The target is a helix-turn-helix domain protein from Phaeobacter: MTATYDTIAMRERLQALLEEHGVSMRVASIKGESTPGYLHSVIKGGAEPTVQKLAQICSANGFSLAYVLFGFEVSPETERLMALMEKEPQARDGILSLLDKK
The reference at the outset is a 91-residue helical minibinder: DSLASRLAFLAQAQSVFRRYKERLRRRAAELGASPEEIKEIVAEFRTKFERILLSAYAFLLDTGDVDEAVRRYEEGLAALEEEIIAELRRS

The two are predicted to dock like this:
């Protein structure tokens, strides 16, 4: 079941990321293979987004889904390692081995 | 390994991180650390926690066991906290 999150804070983080990256709500929505008005409806219109759609949009725009949803911040290097472990199960053993040696 | 499991873990990990960071601040202040020392201690915690996160996340991805992944993560943060506090006491 989905975790409870602060929807106002989520919308604020998403808007701030769009501004920081210089990307409009429309362009970001299209990049995530969504209707052009999707993010406007979520951010300004009060529509409740699906996690799947947020994940698609975040991935396509280079935004961290965990940051958007929960404000969870990690270094870019750690974000890359987490993504690599998700995609490549064999990378998990290598990463864990390096962590154990230190 | 599902998106739901990963998000459930990360939501709880954020909560655990906040609790341990605030507890570390309190304990350092109780030991007489200056504001500058507390800032350095929190920065050290923020630097070192990511390896603990990676280890717990890898476990989650391998097993799908959210509760155990969170427990391992919290155990790791508790150990990091004790390491930092021990360093403070020696200074």
């Amino acid at each position: 079941m989905t975790a409870t999150y602060d929807t106002i804070a989520m919308r604020e983080r998403l808007q701030a990321l769009l501004e920081e990256h210089g990307v409009s709500m429309r362009v970001a929505s299209i990049k995530g293979e969504s209707t052009p008005g999707y993010l406007h409806s979520v951010i300004k219109g009060g529509a409740e987004p699906t996690v799947q759609k947020l994940a698609q949009i975040c991935s396509a725009n280079g935004f961290s889904l965990a940051y958007v949803l929960f404000g969870f911040e990690v270094s870019p290097e750690t974000e890359r390692l987490m993504a690599l472990m998700e995609k490549e199960p064999q990378a998990r053993d290598g990463i864990l081995s390096l962590l154990d040696k230190k | 390994d599902s998106l739901a499991s990963r998000l459930a873990f990360l939501a709880q990990a954020q909560s655990v991180f906040r609790r341990y960071k605030e507890r570390l601040r309190r304990r350092a202040a109780e030991l007489g650390a200056s504001p500058e020392e507390i800032k350095e201690i929190v920065a050290e915690f923020r630097t070192k926690f990511e390896r603990i996160l990676l280890s717990a996340y890898a476990f989650l991805l391998d097993t799908g066991d959210v509760d155990e992944a969170v427990r391992r993560y919290e155990e790791g943060l508790a150990a990091l906290e004790e390491e930092i506090i021990a360093e403070l006491r020696r200074s």

The site on the target is mostly greasy, with charge at its edges. Leu65, Ala66, Leu69 and Phe70 line one helical stretch, which runs into a loop holding Gly71, Phe72, Glu73, Val74 and Ser75. Beyond it lie Met82, Met85 and Glu86, then Arg92, Leu96, Leu99 and Lys102. The binder covers this surface with its first two helices, while its third stays largely clear. Both the structures and the binding changes described here come from computation; nothing has been tested at the bench.

Each candidate below mutates the binder and is compared with the reference, the best design so far.

## Candidate 1: E50N/E68G

Glu50, on the binder's second helix, packs on the target's Val74, Ser75 and Thr78 and hydrogen-bonds to Ser75 and Thr78. Glu68, on the third helix, has no steady contact. The pair is expected to leave affinity about where it was, so the reference stays. Asn50 keeps hydrogen bonds to the Ser75 backbone and to Thr78 but loses the packing on Val74 and Ser75. A likely reading is that the smaller amide, still polar, preserves enough of the hydrogen bonding.

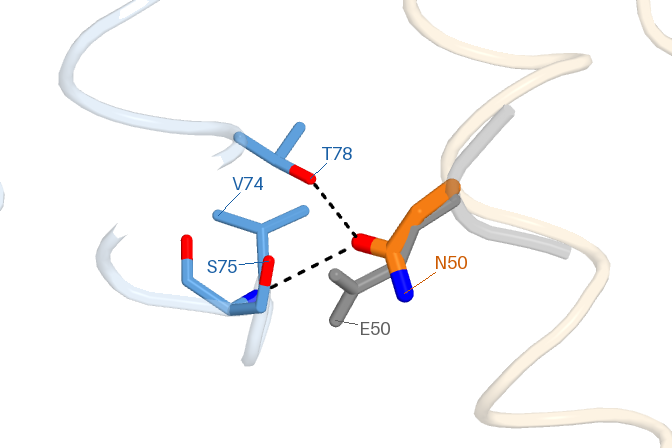
Close-up of E50N, with the old side chain gray, the new one orange and the target's Val74, Ser75 and Thr78 blue. Only one of the repeated predictions is pictured each time, with dashes for its possible hydrogen bonds; the text counts only contacts that most of the models share.

## Candidate 2: L3S/R6W/Y73L

Near the start of the binder's first helix, Leu3 packs on the target's Val51 and Arg6 forms a salt bridge with Glu86. Tyr73, on the third helix, just grazes Phe72. Together the mutations are predicted to impair binding severely, and none is kept. Ser3 still meets Val51, but Trp6 now lies against Leu65 and leaves Glu86 unpaired. Losing that charge pairing probably contributes, though the three changes cannot be separated.

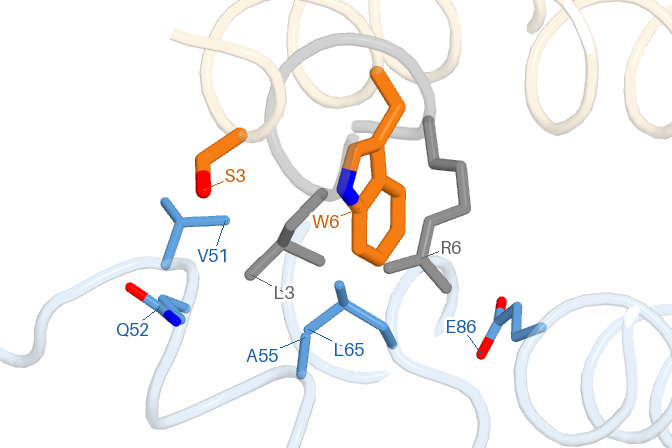
Close-up of R6W and L3S beside the target's Val51, Gln52, Ala55, Leu65 and Glu86.

## Candidate 3: L10N/L61Q

Leu10, midway along the first helix, packs on the target's Phe72. Leu61, late in the second, packs on Met85, Glu86 and Arg92, and its backbone hydrogen-bonds to Arg92. This candidate is strongly disfavored by the calculation, and the reference stands. Asn10 shifts to Ala66 and Phe70, while Gln61 hydrogen-bonds to the Met85 backbone but no longer packs on Glu86. Both mutations put polar groups among nonpolar neighbors, a plausible cost.

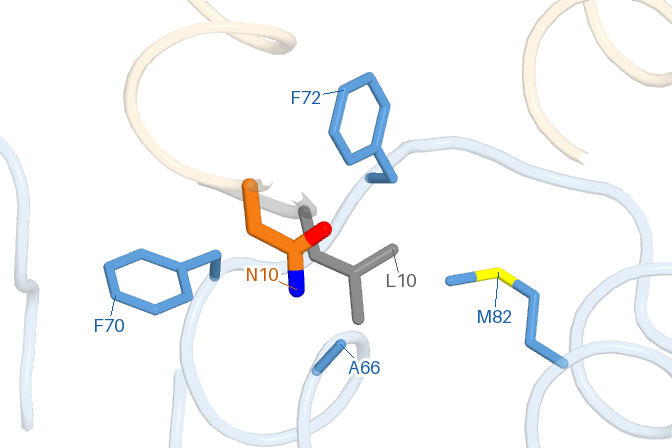
Close-up of L10N with the target's Ala66, Phe70, Phe72 and Met82.

## Candidate 4: L7A/R18Q/E50R

Leu7 of the first helix packs on the target's Leu65, Leu69 and Phe70; Arg18, farther along, only brushes Phe70. Glu50 makes the contacts described earlier. The combination is expected to reduce affinity, so it is set aside. Ala7 hardly reaches Val51 and Phe70, and Gln18 has no steady contact. Arg50 gains a salt bridge with Glu77 but loses its hydrogen bonds to Ser75 and Thr78. The small alanine probably leaves part of the greasy surface uncovered.

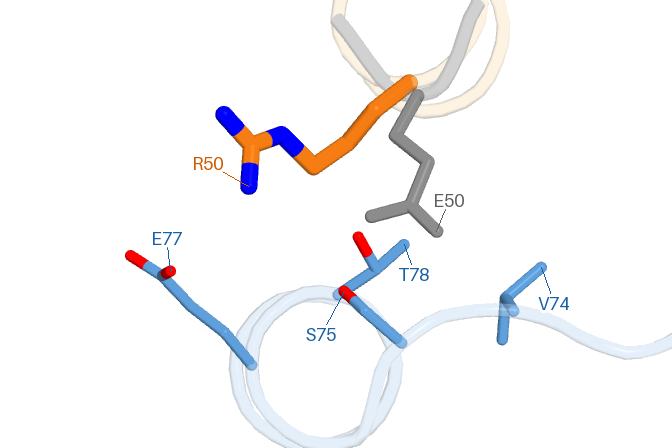
Close-up of E50R with the target's Val74, Ser75, Glu77 and Thr78.

## Candidate 5: L3D/E50K/R51K

Leu3 and Glu50 change again, joined by Arg51, which packs on the target's Leu99 and Lys102 and hydrogen-bonds to the Leu99 backbone. Its positive charge also sits close to that of Lys102. A large loss of binding is predicted, and the reference is unchanged. Asp3 loses its target contact, and Lys50 merely skims Ser75 and Thr78. Lys51 does gain a salt bridge with Asp100. A charged residue at position 3 likely suits nonpolar Val51 poorly, but the shares of blame are unknown.

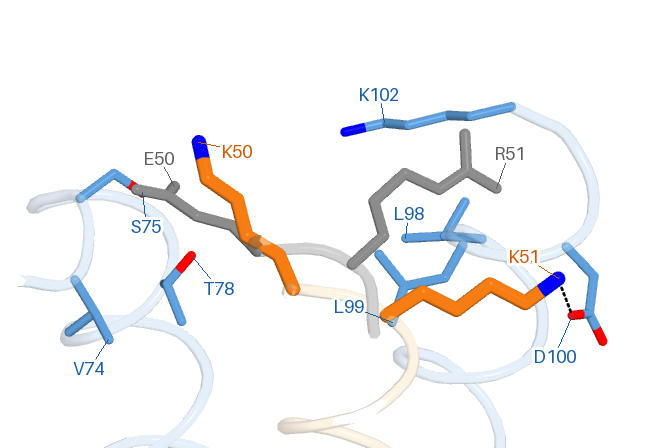
Close-up of R51K and E50K with the target's Val74, Ser75, Thr78, Leu98, Leu99, Asp100 and Lys102.

## Candidate 6: L3M/E50N/S55A

E50N returns, now with L3M and S55A. Leu3 packs on the target's Val51, Glu50 holds Ser75 and Thr78, and Ser55, on the second helix, lightly touches Leu96 and Leu99. The calculation favors this set, and all three mutations are carried forward into a new reference. Asn50 again hydrogen-bonds to the Ser75 backbone and Thr78. Met3 and Ala55 make only glancing contacts, so the direct contacts at these sites do not explain the gain.

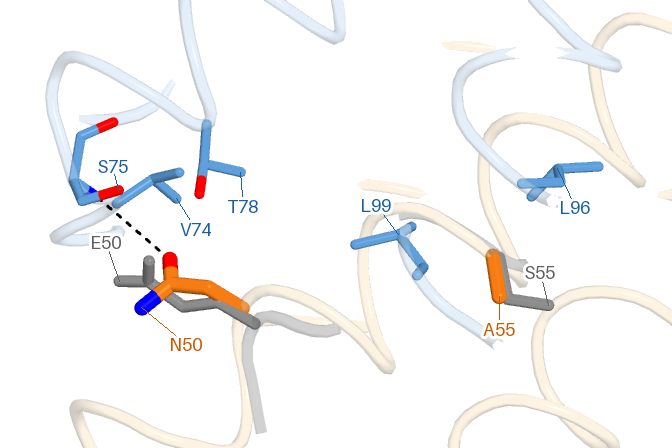
Close-up of E50N and S55A with the target's Val74, Ser75, Thr78, Leu96 and Leu99.

## Candidate 7: L10F/R51E

In the new reference, Leu10 packs on the target's Phe70 and Phe72, and Arg51 packs on Leu99 while hydrogen-bonding to its backbone. Changing both is predicted to impair binding, and neither is adopted. Phe10 gains contacts with Ala66 and Met82, yet Glu51 keeps only the packing on Leu99. The lost hydrogen bond may matter; extra aromatic bulk at position 10 does not visibly compensate.

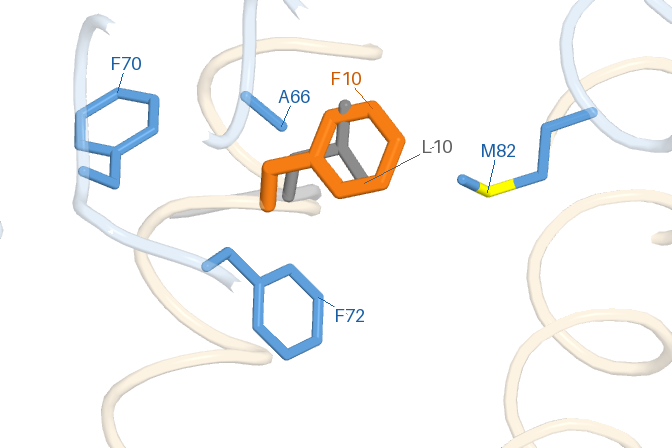
Close-up of L10F with the target's Ala66, Phe70, Phe72 and Met82.

## Candidate 8: L7Y/N50H/R51A

Leu7 now packs on the target's Val51, Leu69 and Phe70. Asn50 hydrogen-bonds to the Ser75 backbone and Thr78, and Arg51 does so to the Leu99 backbone. Reduced affinity is expected from the triple mutant, leaving the reference in place. Tyr7 retains all three of Leu7's neighbors. His50 packs more widely but loses the Ser75 bond, and Ala51 scarcely touches Leu99. Ala51 is probably too short and nonpolar to replace the arginine's contacts.

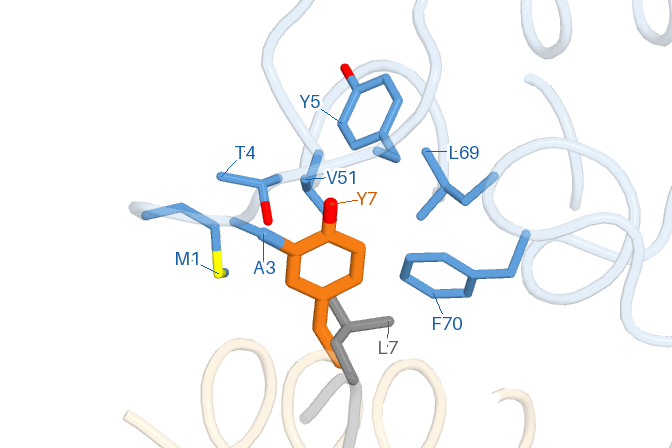
Close-up of L7Y with the target's Met1, Ala3, Thr4, Tyr5, Val51, Leu69 and Phe70.

## Candidate 9: A13F/L54V

Ala13, on the first helix, packs on the target's Phe72. Leu54, central in the second, reaches Thr78, Leu81, Met82, Met85 and Leu99. The calculation disfavors the double mutant by a wide margin, and the reference holds. Phe13 still meets Phe72, while Val54 loses Thr78 and Met82. Elsewhere, the binder's Arg6 lets go of Glu86. The shorter valine likely fills the greasy pocket less well, though the bulky Phe13 may also disturb the fit.

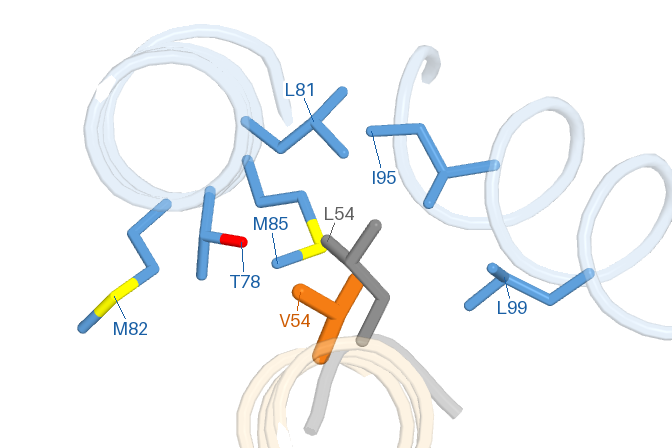
Close-up of L54V with the target's Thr78, Leu81, Met82, Met85, Ile95 and Leu99.

## Candidate 10: L10M/R51I

Position 10 is tried with methionine in place of the leucine that packs on the target's Phe70 and Phe72. Arg51, with its packing and hydrogen bond at Leu99, becomes isoleucine. Binding is predicted to weaken, so both original residues remain. Met10 keeps both phenylalanines and adds Met82; Ile51 keeps the packing alone. Isoleucine's side chain cannot hydrogen-bond, which is one plausible cause.

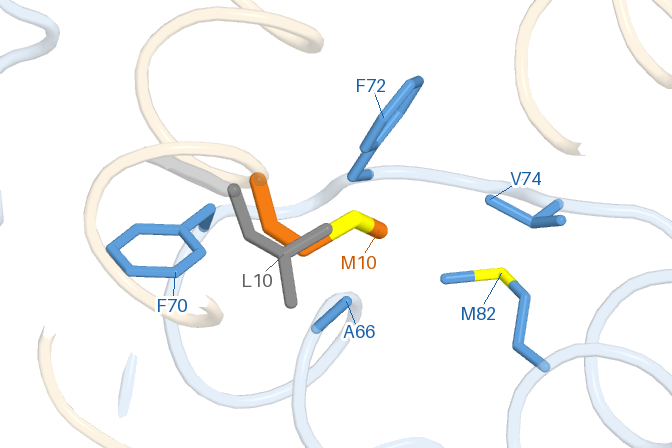
Close-up of L10M with the target's Ala66, Phe70, Phe72, Val74 and Met82.

## Candidate 11: L7M/Y57R/Y73D

Leu7 touches the target's Val51, Leu69 and Phe70. Tyr57, on the second helix, packs on Met82 and Glu86 and hydrogen-bonds to Glu86, while Tyr73 grazes Phe72. Making all three changes is expected to reduce affinity, and the reference survives. Met7 trades Val51 and Leu69 for Leu65 and Ala66, Arg57 forms a salt bridge with Glu86, and Asp73 has no steady contact. With losses and gains so mixed, the contacts give no clear reason.

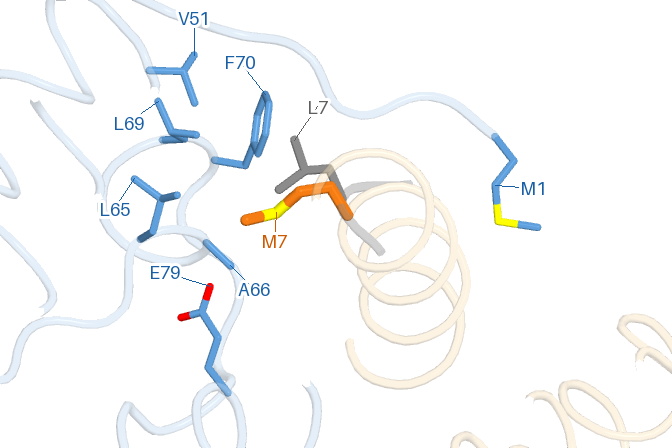
Close-up of L7M with the target's Met1, Val51, Leu65, Ala66, Leu69, Phe70 and Glu79.

## Candidate 12: L10Y/Q14K

Leu10 and Gln14, one helical turn apart on the first helix, both pack on the target's Phe70 and Phe72. Replacing them together is disfavored by the calculation, and neither mutation is kept. Tyr10 moves onto Ala66, Phe70 and Met82, giving up Phe72. Lys14 holds both phenylalanines and adds a hydrogen bond to the Phe70 backbone. Tyrosine's larger, partly polar side chain may fit this greasy spot less well than leucine.

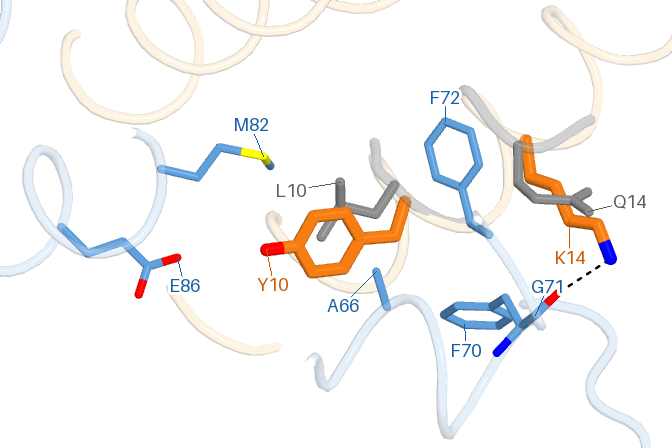
Close-up of L10Y and Q14K with the target's Ala66, Phe70, Gly71, Phe72, Met82 and Glu86.

## Candidate 13: M3L/A13N/N50H

M3L restores the starting residue where Met3 only brushes the target's Val51, Gln52 and Ala55. Ala13 packs on Phe72, and Asn50 hydrogen-bonds to the Ser75 backbone and Thr78. The trio is predicted to impair binding greatly; the reference keeps Met3, Ala13 and Asn50. Leu3 packs on Val51 again, Asn13 still meets Phe72, and His50 loses the Ser75 hydrogen bond while gaining packing. A polar Asn13 against an aromatic ring may be unfavorable, but no single change is isolated.

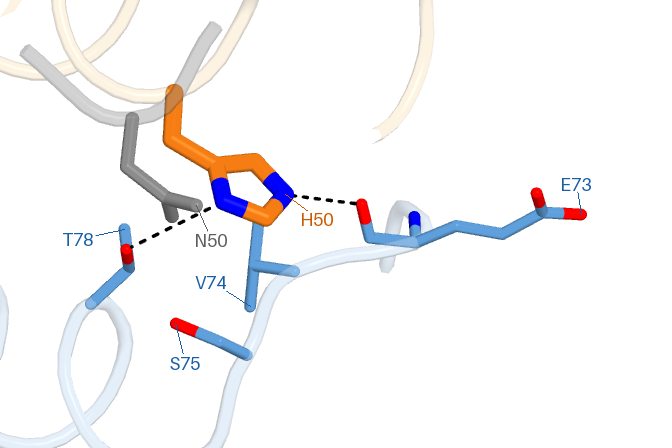
Close-up of N50H with the target's Glu73, Val74, Ser75 and Thr78.

## Candidate 14: Q14I/F49H/L54T

Gln14 packs on the target's Phe70 and Phe72, and Phe49, on the second helix, on Phe72. Leu54 sits among Thr78, Leu81, Met82, Met85 and Leu99. A steep drop in affinity is expected, and nothing is carried forward. Ile14 and His49 keep their old neighbors, but Thr54 retains only Met85 and Leu99. The smaller, more polar threonine probably covers this greasy patch poorly.

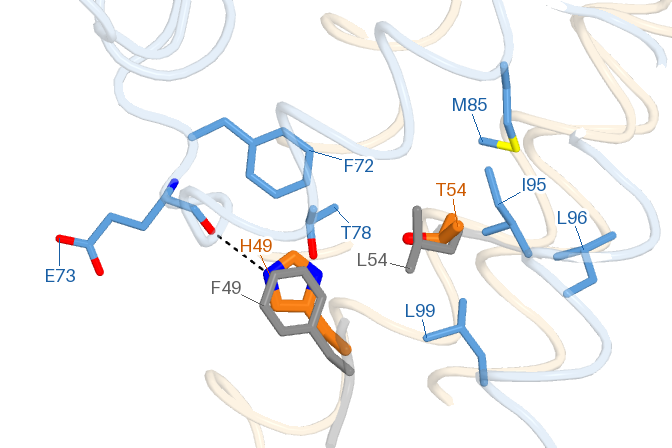
Close-up of L54T and F49H with the target's Phe72, Glu73, Thr78, Met85, Ile95, Leu96 and Leu99.

## Candidate 15: L7Y/F17D/N50S

L7Y appears again, at the residue packing on the target's Val51, Leu69 and Phe70. Phe17, farther down the first helix, packs on Phe72, and Asn50 hydrogen-bonds to the Ser75 backbone and Thr78. This candidate is predicted to bind less well, so the reference remains. Tyr7 adds Leu65 to its contacts, Asp17 still meets Phe72, and Ser50 keeps only the Thr78 hydrogen bond. A charged aspartate is a likely mismatch for the aromatic Phe72.

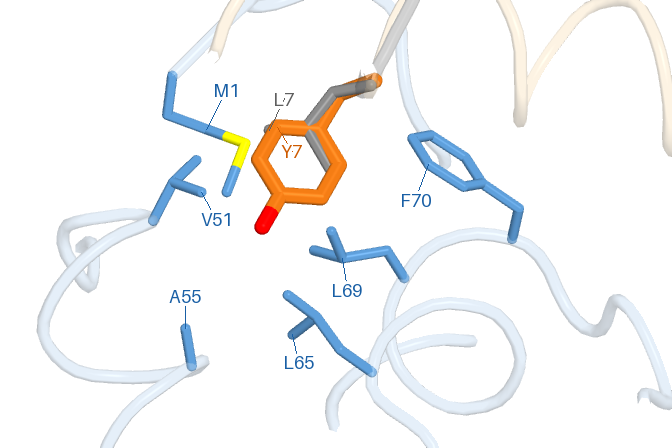
Close-up of L7Y with the target's Met1, Val51, Ala55, Leu65, Leu69 and Phe70.

## Candidate 16: L7D/L10Q

Both mutations fall on the greasy face of the first helix: Leu7 packs on the target's Val51, Leu69 and Phe70, and Leu10 on Phe70 and Phe72. The calculation disfavors them heavily, and both leucines stay. The model settles on no reliable placement for this binder, so new contacts cannot be read. Introducing a charge and a polar amide into a nonpolar surface is a reasonable suspect.

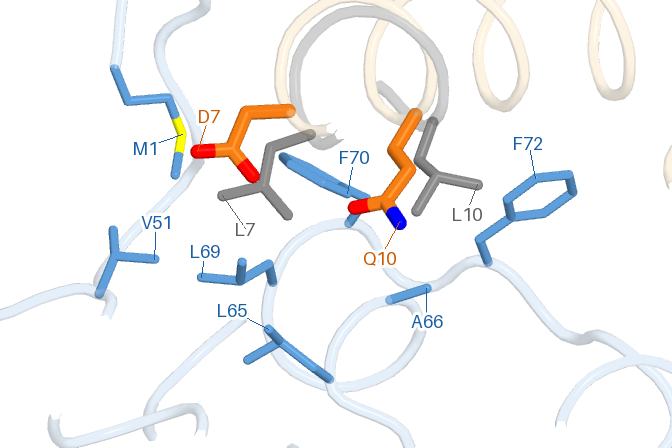
L10Q and L7D laid onto the earlier design's pose, with the target's Met1, Val51, Leu65, Ala66, Leu69, Phe70 and Phe72.

## Candidate 17: R51H/Y57R/L61A

All three sites lie on the second helix. Arg51 holds the target's Leu99, Tyr57 packs on Met82 and Glu86 with a hydrogen bond to the latter, and Leu61 covers Met85, Glu86 and Arg92. Binding is predicted to suffer badly, and the reference is retained. Again the modelled placement is too uncertain to assign contacts. Ala61 offers much less greasy surface than leucine, which may contribute.

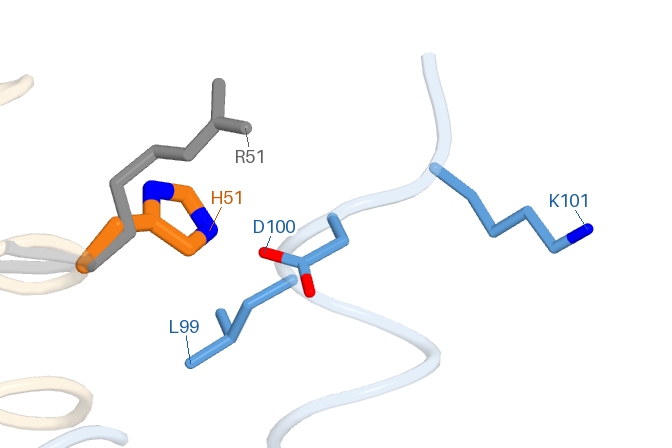
R51H laid onto the earlier design's pose, with the target's Leu99, Asp100 and Lys101.

## Candidate 18: F49M/R51D

Phe49 packs on the target's Phe72, and Arg51 packs on Leu99 and hydrogen-bonds to its backbone. Swapping both is predicted to improve binding, and the two mutations join the reference. Met49 still packs on Phe72. Asp51 keeps Leu99 and gains packing and a salt bridge with Lys102. That pairing of opposite charges is the likeliest contributor, although F49M was not tested apart from it.

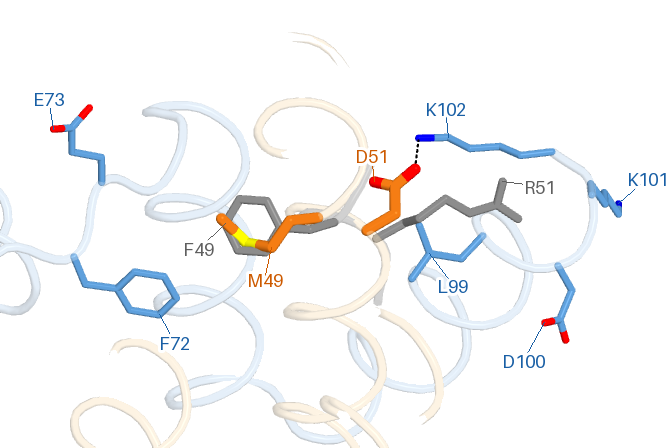
Close-up of R51D and F49M with the target's Phe72, Glu73, Leu99, Asp100, Lys101 and Lys102.

The best design overall is therefore the one from candidate 18. It carries L3M, F49M, E50N, R51D and S55A relative to the start, and is predicted to bind better than that start: DSMASRLAFLAQAQSVFRRYKERLRRRAAELGASPEEIKEIVAEFRTKMNDILLAAYAFLLDTGDVDEAVRRYEEGLAALEEEIIAELRRS

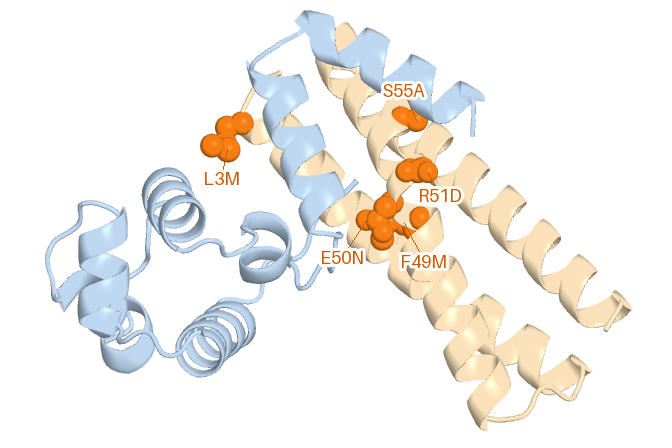
The whole final complex, with the target pale blue, the binder pale orange and the side chains that differ from the start shown as orange spheres.

## What this target wants from a binder

The predictions favor a greasy core built from leucines at binder positions 7, 10, 54 and 61, facing the target's nonpolar helices and Phe70 and Phe72. Every replacement tried there sits in a weaker candidate, including larger or equally greasy ones, so more contact alone is no guarantee. Since companions changed each time, the cost of any one swap remains uncertain.

Around that core, small Ala13 is the safer choice beside Phe72, and position 49 accepts methionine. Arg6 and Tyr57 are worth keeping for their contacts with Glu86. At position 50, a compact polar asparagine suits Ser75 and Thr78; arginine, lysine, histidine and serine appear only in weaker candidates. Position 51 favors aspartate, which pairs with Lys102, whereas glutamate made no such pairing. Position 3 tolerates methionine, while serine and aspartate there came with large predicted losses.

The main things to avoid are charged or polar groups in the greasy core, side chains too short to cover it, and positive charge beside Lys102.